Designing a minibinder against a Gp138 phage protein

This site posed a familiar chemical problem: how to cover a hydrophobic patch ringed by acidic side chains, which are costly to bury without polar partners. The target was a phage protein Gp138 N-terminal domain-containing protein from Devosiaceae, possibly just one domain of it. All structures and outcomes here were predicted by a model, and none was measured.

Target sequence: MAIEKFDYTEAARDAAELLQEFGQIGAIRRFTEVPGPDEFTPGTQVEVDYPIIVAVLPIDLQNVGRDMDGTLIKADDKQLLISPDAAALKPTTTDLVLIDGAFAGASYVGGTIYSLVRCNALAPAGRVVLYDAVGTR

Starting binder: HSSSSSLSAEELALLLRLAVEFLKILEDNPDASADRLEELERLYNAYVDAYKNGGMSRDEVRDAVRRLQ

The predicted pose of the binder on its target:
């Protein structure tokens, strides 16, 4: 009830503002198969870099270790908080996240590449405020 | 947003964590009573105000995040 109008809006605005100020322009690198022009031509794998706003935080040491799903979270992993605005893209654990580089045209160059080992949409009222992910190298 | 420019990158990161943890609690407790949600909101706002005004250390913010969980 009150949560949808007051608590949610204030904290969501705080998170969005802090993400804007603290975050950087990074990329989600996603590999997709493009089918061939006919059934006798094999498809090709295409990588696409999608611009994102991402905040990079140290991992919380309480979360280091194996979780209930057997996923290993290491002390040098990063918490990656990703803005939901990038082309309605939903990050997945098959994506890569690139930071500390820059776009050169359509490709993100330089920087550090992380694999996502966890990605949860944070949507207390059904609208995503951010994606809370863990990236590993 | 110019007011947050007086905070270090580390301080901004901790405030972001606090906001994220509060939103996670809201998401995880859709059946919580209005009274409980108001209490959590008051705690969140008090922690944000205390931290922005220099009344909390980094360790105290981490503890606040835990109390919200």
């Amino acid at each position: 009830m009150a949560i949808e109008k007051f608590d949610y809006t204030e904290a969501a605005r705080d998170a969005a503002e802090l993400l804007q100020e603290f975050g950087q322009i990074g990329a989600i690198r996603r590999f997709t198969e493009v089918p061939g022009p006919d059934e006798f031509t094999p498809g090709t794998q295409v990588e696409v870099d999608y611009p994102i706003i991402v905040a990079v935080l140290p991992i919380d040491l309480q979360n280091v270790g194996r979780d209930m799903d057997g996923t290993l979270i290491k002390a040098d992993d990063k918490q990656l908080l990703i803005s939901p605005d990038a082309a309605a893209l939903k990050p997945t654990t098959t994506d890569l996240v690139l930071i500390d580089g820059a776009f050169a045209g359509a490709s993100y160059v330089g920087g550090t590449i992380y694999s996502l080992v966890r990605c949860n949409a944070l949507a207390p009222a059904g609208r995503v405020v951010l994606y809370d992910a863990v990236g590993t190298r | 947003h110019s007011s947050s420019s007086s905070l270090s990158a580390e301080e901004l990161a901790l405030l972001l964590r606090l906001a994220v943890e509060f939103l996670k609690i809201l998401e995880d407790n859709p059946d919580a009573s209005a009274d409980r949600l108001e209490e959590l909101e008051r705690l969140y706002n008090a922690y944000v105000d205390a931290y922005k005004n220099g009344g909390m250390s980094r360790d105290e913010v981490r503890d606040a995040v835990r109390r919200l969980q």

The binder had three helices. The first laid Leu16 against target Ala15, Leu18 and Leu81, hydrogen-bonded through Arg17 and Glu27, and paired Lys24 with target Asp132. Each mutant was made from, and compared with, the best design so far, called the parent sequence.

1. Leu26 to His with Arg66 to Gln ranked far lower. In helix 1, Leu26 had rested against target Tyr8, while Arg66 in helix 3 had no lasting partner. The mutant could not be placed reliably on the target, so a lost hydrophobic contact was only a possible cause.

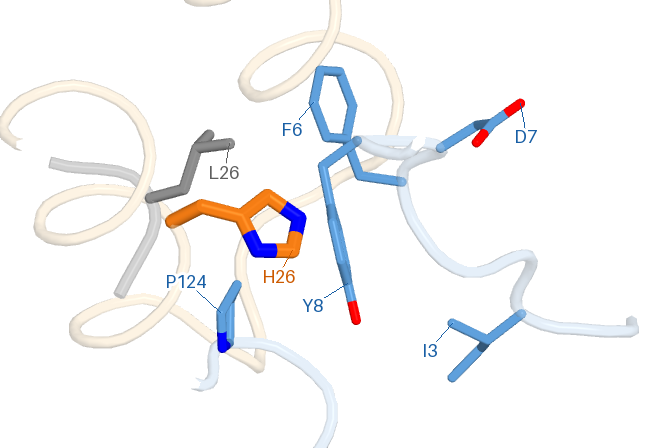
Leu26 to His near target Tyr8 and Pro124, with the old side chain gray, the new one orange and target residues blue. Each close-up shows one of several predicted models, with close polar atoms joined by dashes; only those that persist from model to model count as bonds in the text.

2. Ser4 to Tyr, Leu12 to Gln and Pro30 to Glu came out ahead and were carried forward. In the opening loop, Ser4 had only grazed target Glu21, whereas Tyr4 lay against target Asp14, Glu17 and Leu18 and hydrogen-bonded to the aspartate. Position 12 in helix 1 shifted from target Glu21 to Leu18 and Phe22, and loop position 30 stayed free. Tyrosine's ring and hydroxyl plausibly suited this mixed surface, though no edit was isolated.

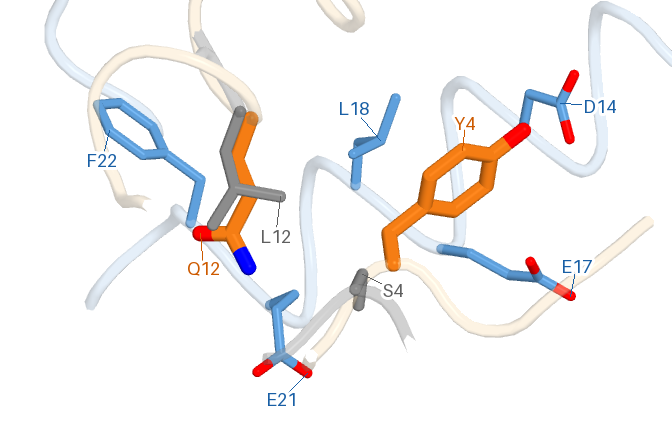
Leu12 to Gln and Ser4 to Tyr beside target Asp14, Leu18 and Phe22.

3. Asp31 to Met ranked lower. This loop position went from no steady contact to brushing target Ile3, perhaps too little burial to repay exposing a greasy side chain.

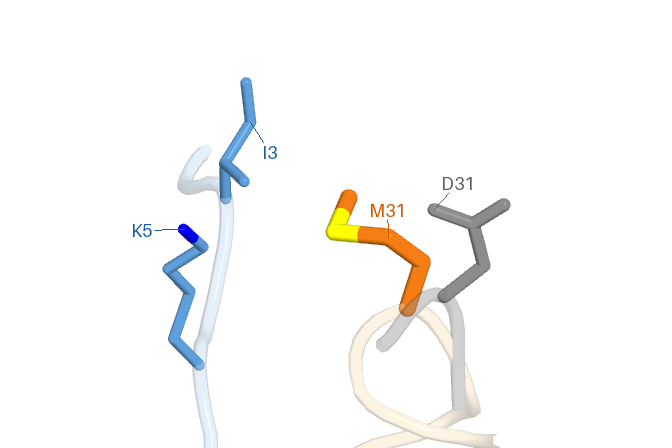
Asp31 to Met near target Ile3 and Lys5.

4. Ala9 to Asp, Glu30 to Leu and Ala34 to Gly came out behind. Leu30 newly reached target Tyr8 and Pro124, but position 9 in helix 1 nearly lost target Phe22. Glycine, which like Ala34 lacked a target partner, may also have loosened helix 2.

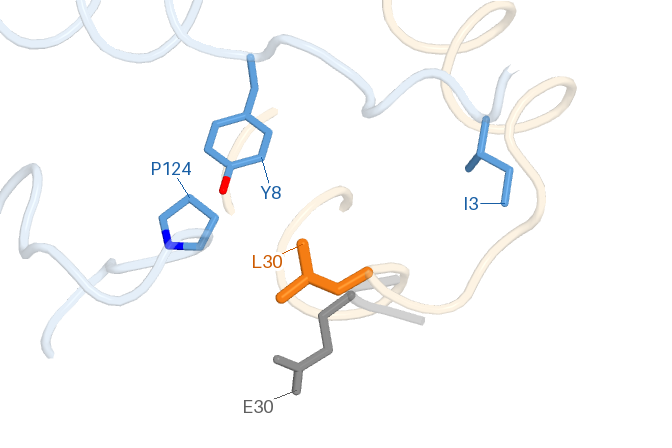
Glu30 to Leu near target Tyr8 and Pro124.

5. With Gln12 to Lys, Leu26 to Ile and Tyr44 to Met, the mutant fell far behind. Ile26 still met target Tyr8, and Lys12 kept target Phe22 but not Leu18. In helix 2, Met44 gave up the tyrosine's contact with target Ala11 and its hydrogen bond to target Asp14. Any of these losses could have contributed.

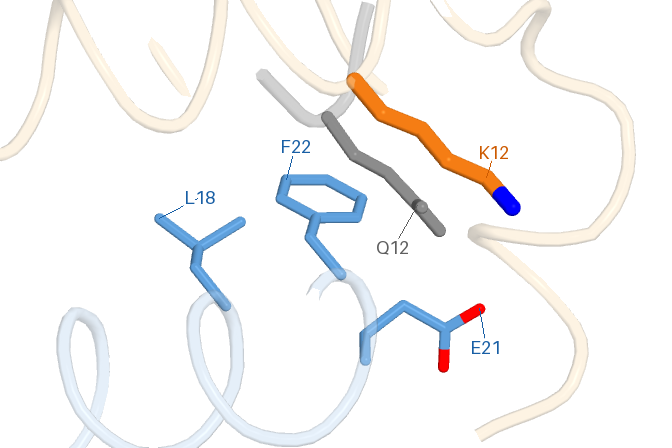
Gln12 to Lys beside target Leu18, Glu21 and Phe22.

6. Gln12 to Arg, Ala13 to Leu and Asn29 to Phe, all in helix 1, ranked far lower. Gln12 and Ala13 had both touched target Phe22, while Asn29 had been free. Larger side chains might have crowded that ring, but there was no trustworthy complex to inspect.

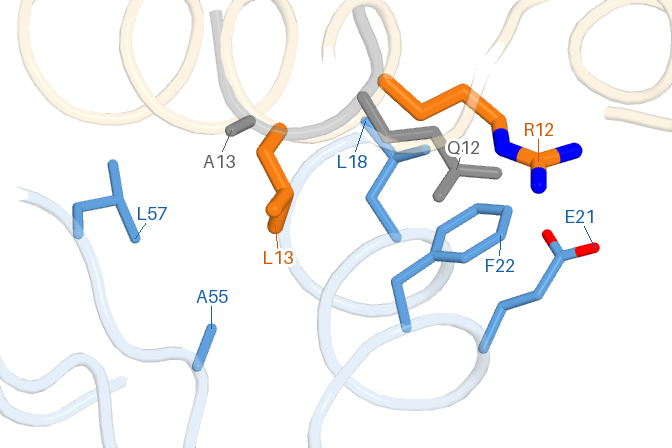
Gln12 to Arg and Ala13 to Leu near target Leu18, Phe22 and Leu57.

7. Arg66 to His ranked about level, and the parent sequence stayed. A glancing contact with target Gln62 disappeared, apparently at little cost. This cast more suspicion on His26 in the first mutant, although position 66 had been glutamine there.

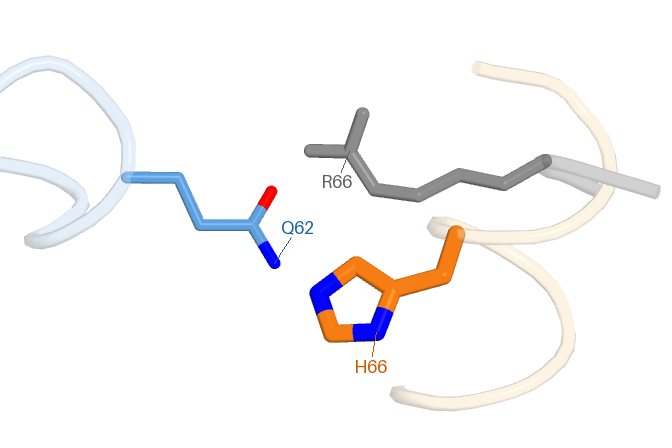
Arg66 to His near target Gln62, with the old binder overlaid on the new pose.

8. Leu37 to Lys with Arg58 to Gly came out far ahead and became the parent sequence. In helix 2, Leu37 had lacked a partner, but Lys37 lay against target Phe6, as lysine's long hydrocarbon stem allows. Position 58 in helix 3 remained outside the interface, while binder Val20 gained target Leu81 and Leu130. The binder may have seated better overall, but neither edit could be credited alone.

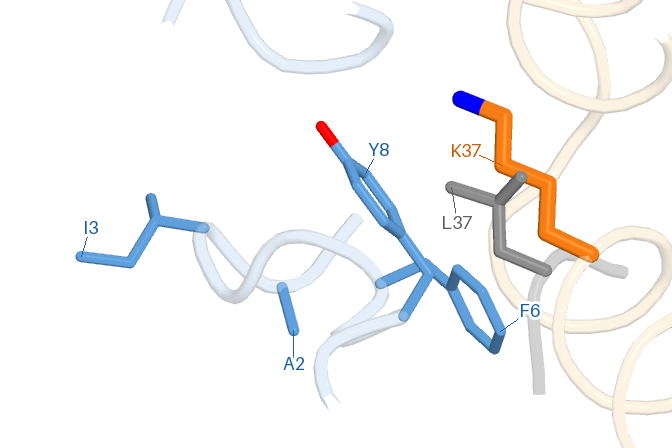
Leu37 to Lys beside target Phe6 and Tyr8.

9. His1 to Arg, Ser5 to Tyr and Val20 to Ala ranked lower. In the opening loop, Arg1 lost the histidine's hydrogen bond to target Asp14, and Tyr5 merely skimmed the surface. In helix 1, Ala20 retained target Leu81 but lost Leu130, probably leaving the hydrophobic patch less well filled.

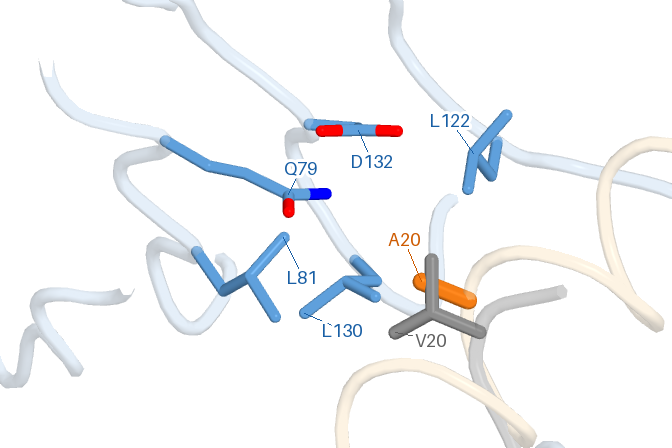
Val20 to Ala near target Leu81, Leu122 and Leu130.

10. Leu16 to Ala, on its own, ranked far lower. Leucine had spanned target Ala15, Leu18 and Leu81, whereas alanine met target Leu18 and Leu57. Binder Tyr4, Gln12 and Ala13 also lost interactions, suggesting that leucine's bulk anchored this end of helix 1.

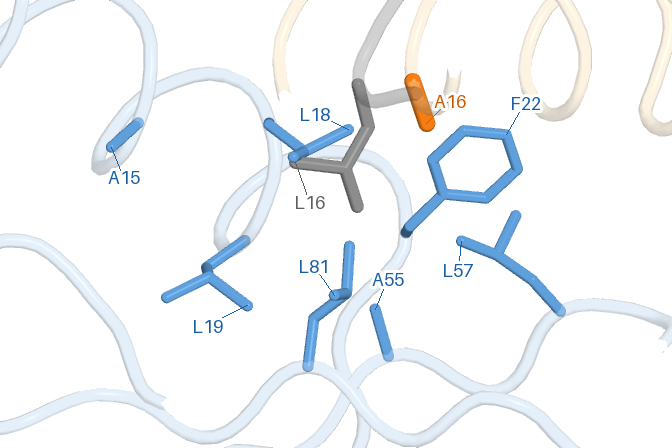
Leu16 to Ala among target Ala15, Leu18, Leu57 and Leu81.

11. Leu15 to Lys with Arg62 to Gln came out far behind in the prediction. In helix 1, Lys15 kept target Leu18 and added a salt bridge to target Asp14, but binder Tyr44 lost its hydrogen bond to that aspartate. In helix 3, Gln62 forfeited a salt bridge to target Asp60. The new charge pair apparently did not make up for the losses.

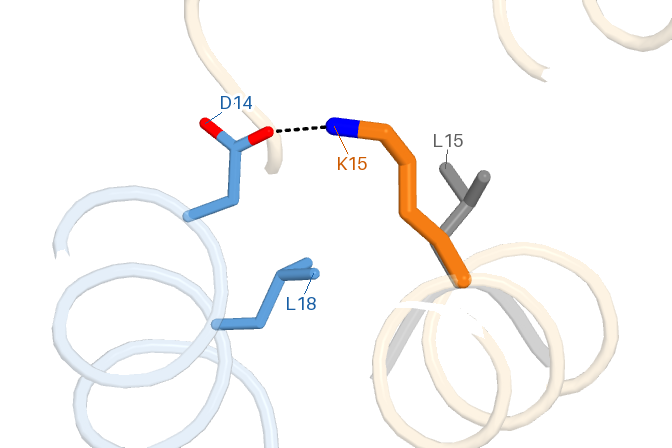
Leu15 to Lys beside target Asp14 and Leu18.

12. Lys24 to Tyr with Lys37 to Phe left the ranking essentially unchanged, and neither was kept. Tyr24 stayed on target Leu122 and replaced the salt bridge with hydrogen bonds to target Asn120 and Asp132. Phe37 held target Phe6 and added Lys5. Neither position seemed to require a positive charge, unless opposing effects cancelled.

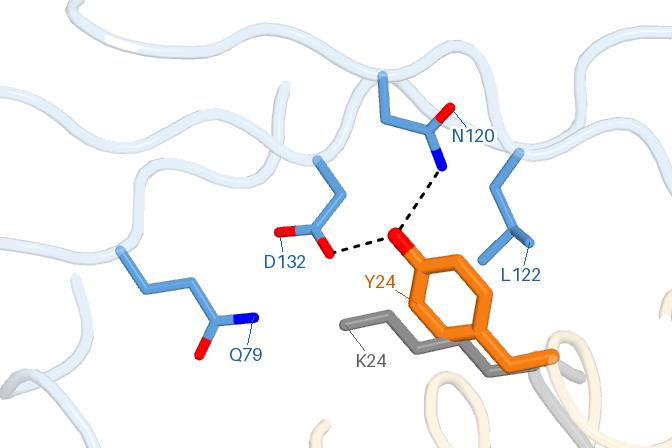
Lys24 to Tyr near target Asn120, Leu122 and Asp132.

13. Asn45 to Trp ranked higher and joined the parent sequence. From helix 2, asparagine had scarcely reached target Glu10, whereas tryptophan lay across target Glu10 and Asp14. Its broad ring probably covered the carbon portions of these acidic side chains without adding charge.

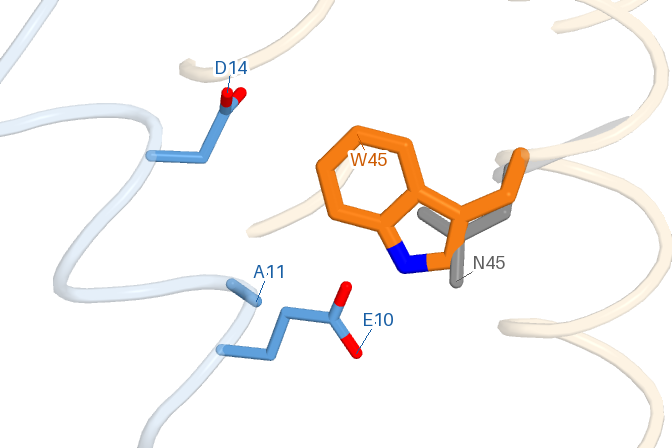
Asn45 to Trp beside target Glu10, Ala11 and Asp14.

14. Leu16 to Met, Lys24 to Glu and Glu27 to Ser put the mutant far behind. Along helix 1, Met16 lost target Phe22, Glu24 turned attraction to target Asp132 into likely repulsion, and the short Ser27 lost the hydrogen bond to the backbone of target Ala123. Their separate costs remained unknown.

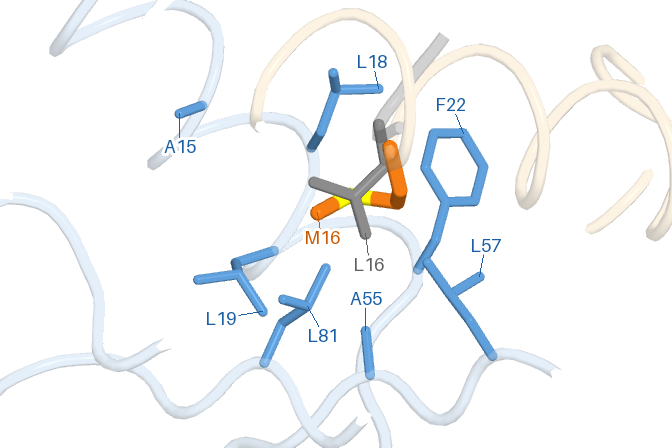
Leu16 to Met among target Leu18, Leu19, Phe22 and Leu81.

15. Gln12 to His, Ala13 to Leu and Glu27 to Ile ranked far lower. His12 added target Leu18, but position 13 moved from target Phe22 to Leu57. Ile27 still touched target Leu122 and Pro124, yet its side chain could not hydrogen-bond to target Ala123. That bond, also missing in the previous mutant, was a plausible factor.

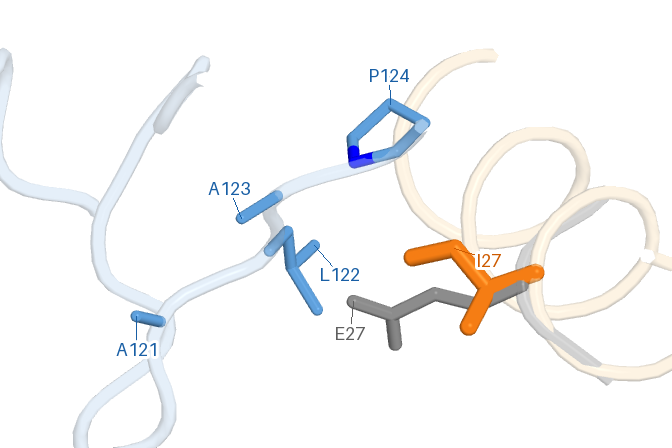
Glu27 to Ile near target Leu122, Ala123 and Pro124.

16. Val48 to Ala came out far behind. Neither side chain in this helix 2 position steadily touched the target, so direct contacts did not explain the result. Binder Leu16, Glu27 and Ala34 lost contacts, hinting that valine supported the binder's own fold.

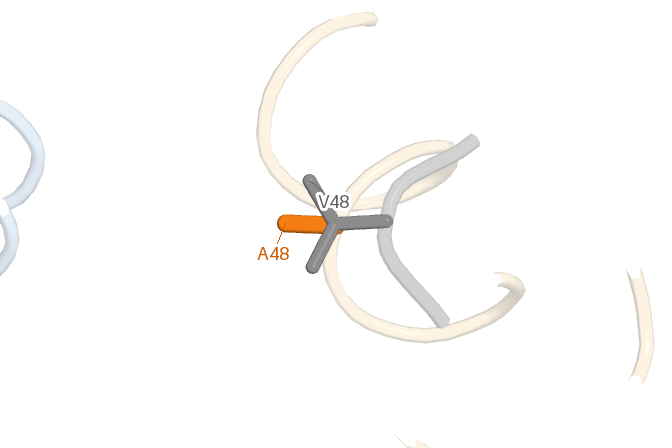
Val48 to Ala, with no target residue close enough to draw.

The best design was mutant 13, which ranked far higher than the start. It carried Ser4 to Tyr, Leu12 to Gln, Pro30 to Glu, Leu37 to Lys, Asn45 to Trp and Arg58 to Gly, and its interface was predicted with confidence.

Final binder: HSSYSSLSAEEQALLLRLAVEFLKILEDNEDASADRKEELERLYWAYVDAYKNGGMSGDEVRDAVRRLQ

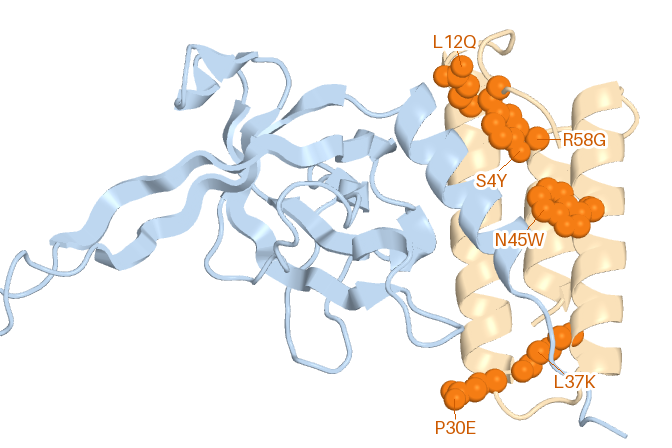
The final complex, with the target pale blue, the binder pale orange and side chains changed from the start as orange spheres.

The predictions favored a hydrophobic face on helix 1, with Leu16 against target Leu18, Leu19, Phe22 and Leu81, accompanied by binder Val20, Leu23 and Leu26. Polar groups bordered that face: binder Arg17 bonded to target Pro58 and Gln79, Glu27 to the backbone of target Ala123, and a hydrogen-bond donor at position 24 to target Asp132. At the rim, the higher-ranked designs placed aromatic rings at binder positions 4 and 45 around target Asp14, a long side chain at 37 on target Phe6, and Arg62 opposite target Asp60.

The clearest things to avoid were shrinking binder Leu16 or Val48 to alanine and replacing Asp31 with methionine. Less certainly, because these edits came in combinations, the predictions also disfavored an acid at binder position 24, extra bulk at 13 and losing the hydrogen bond at 27.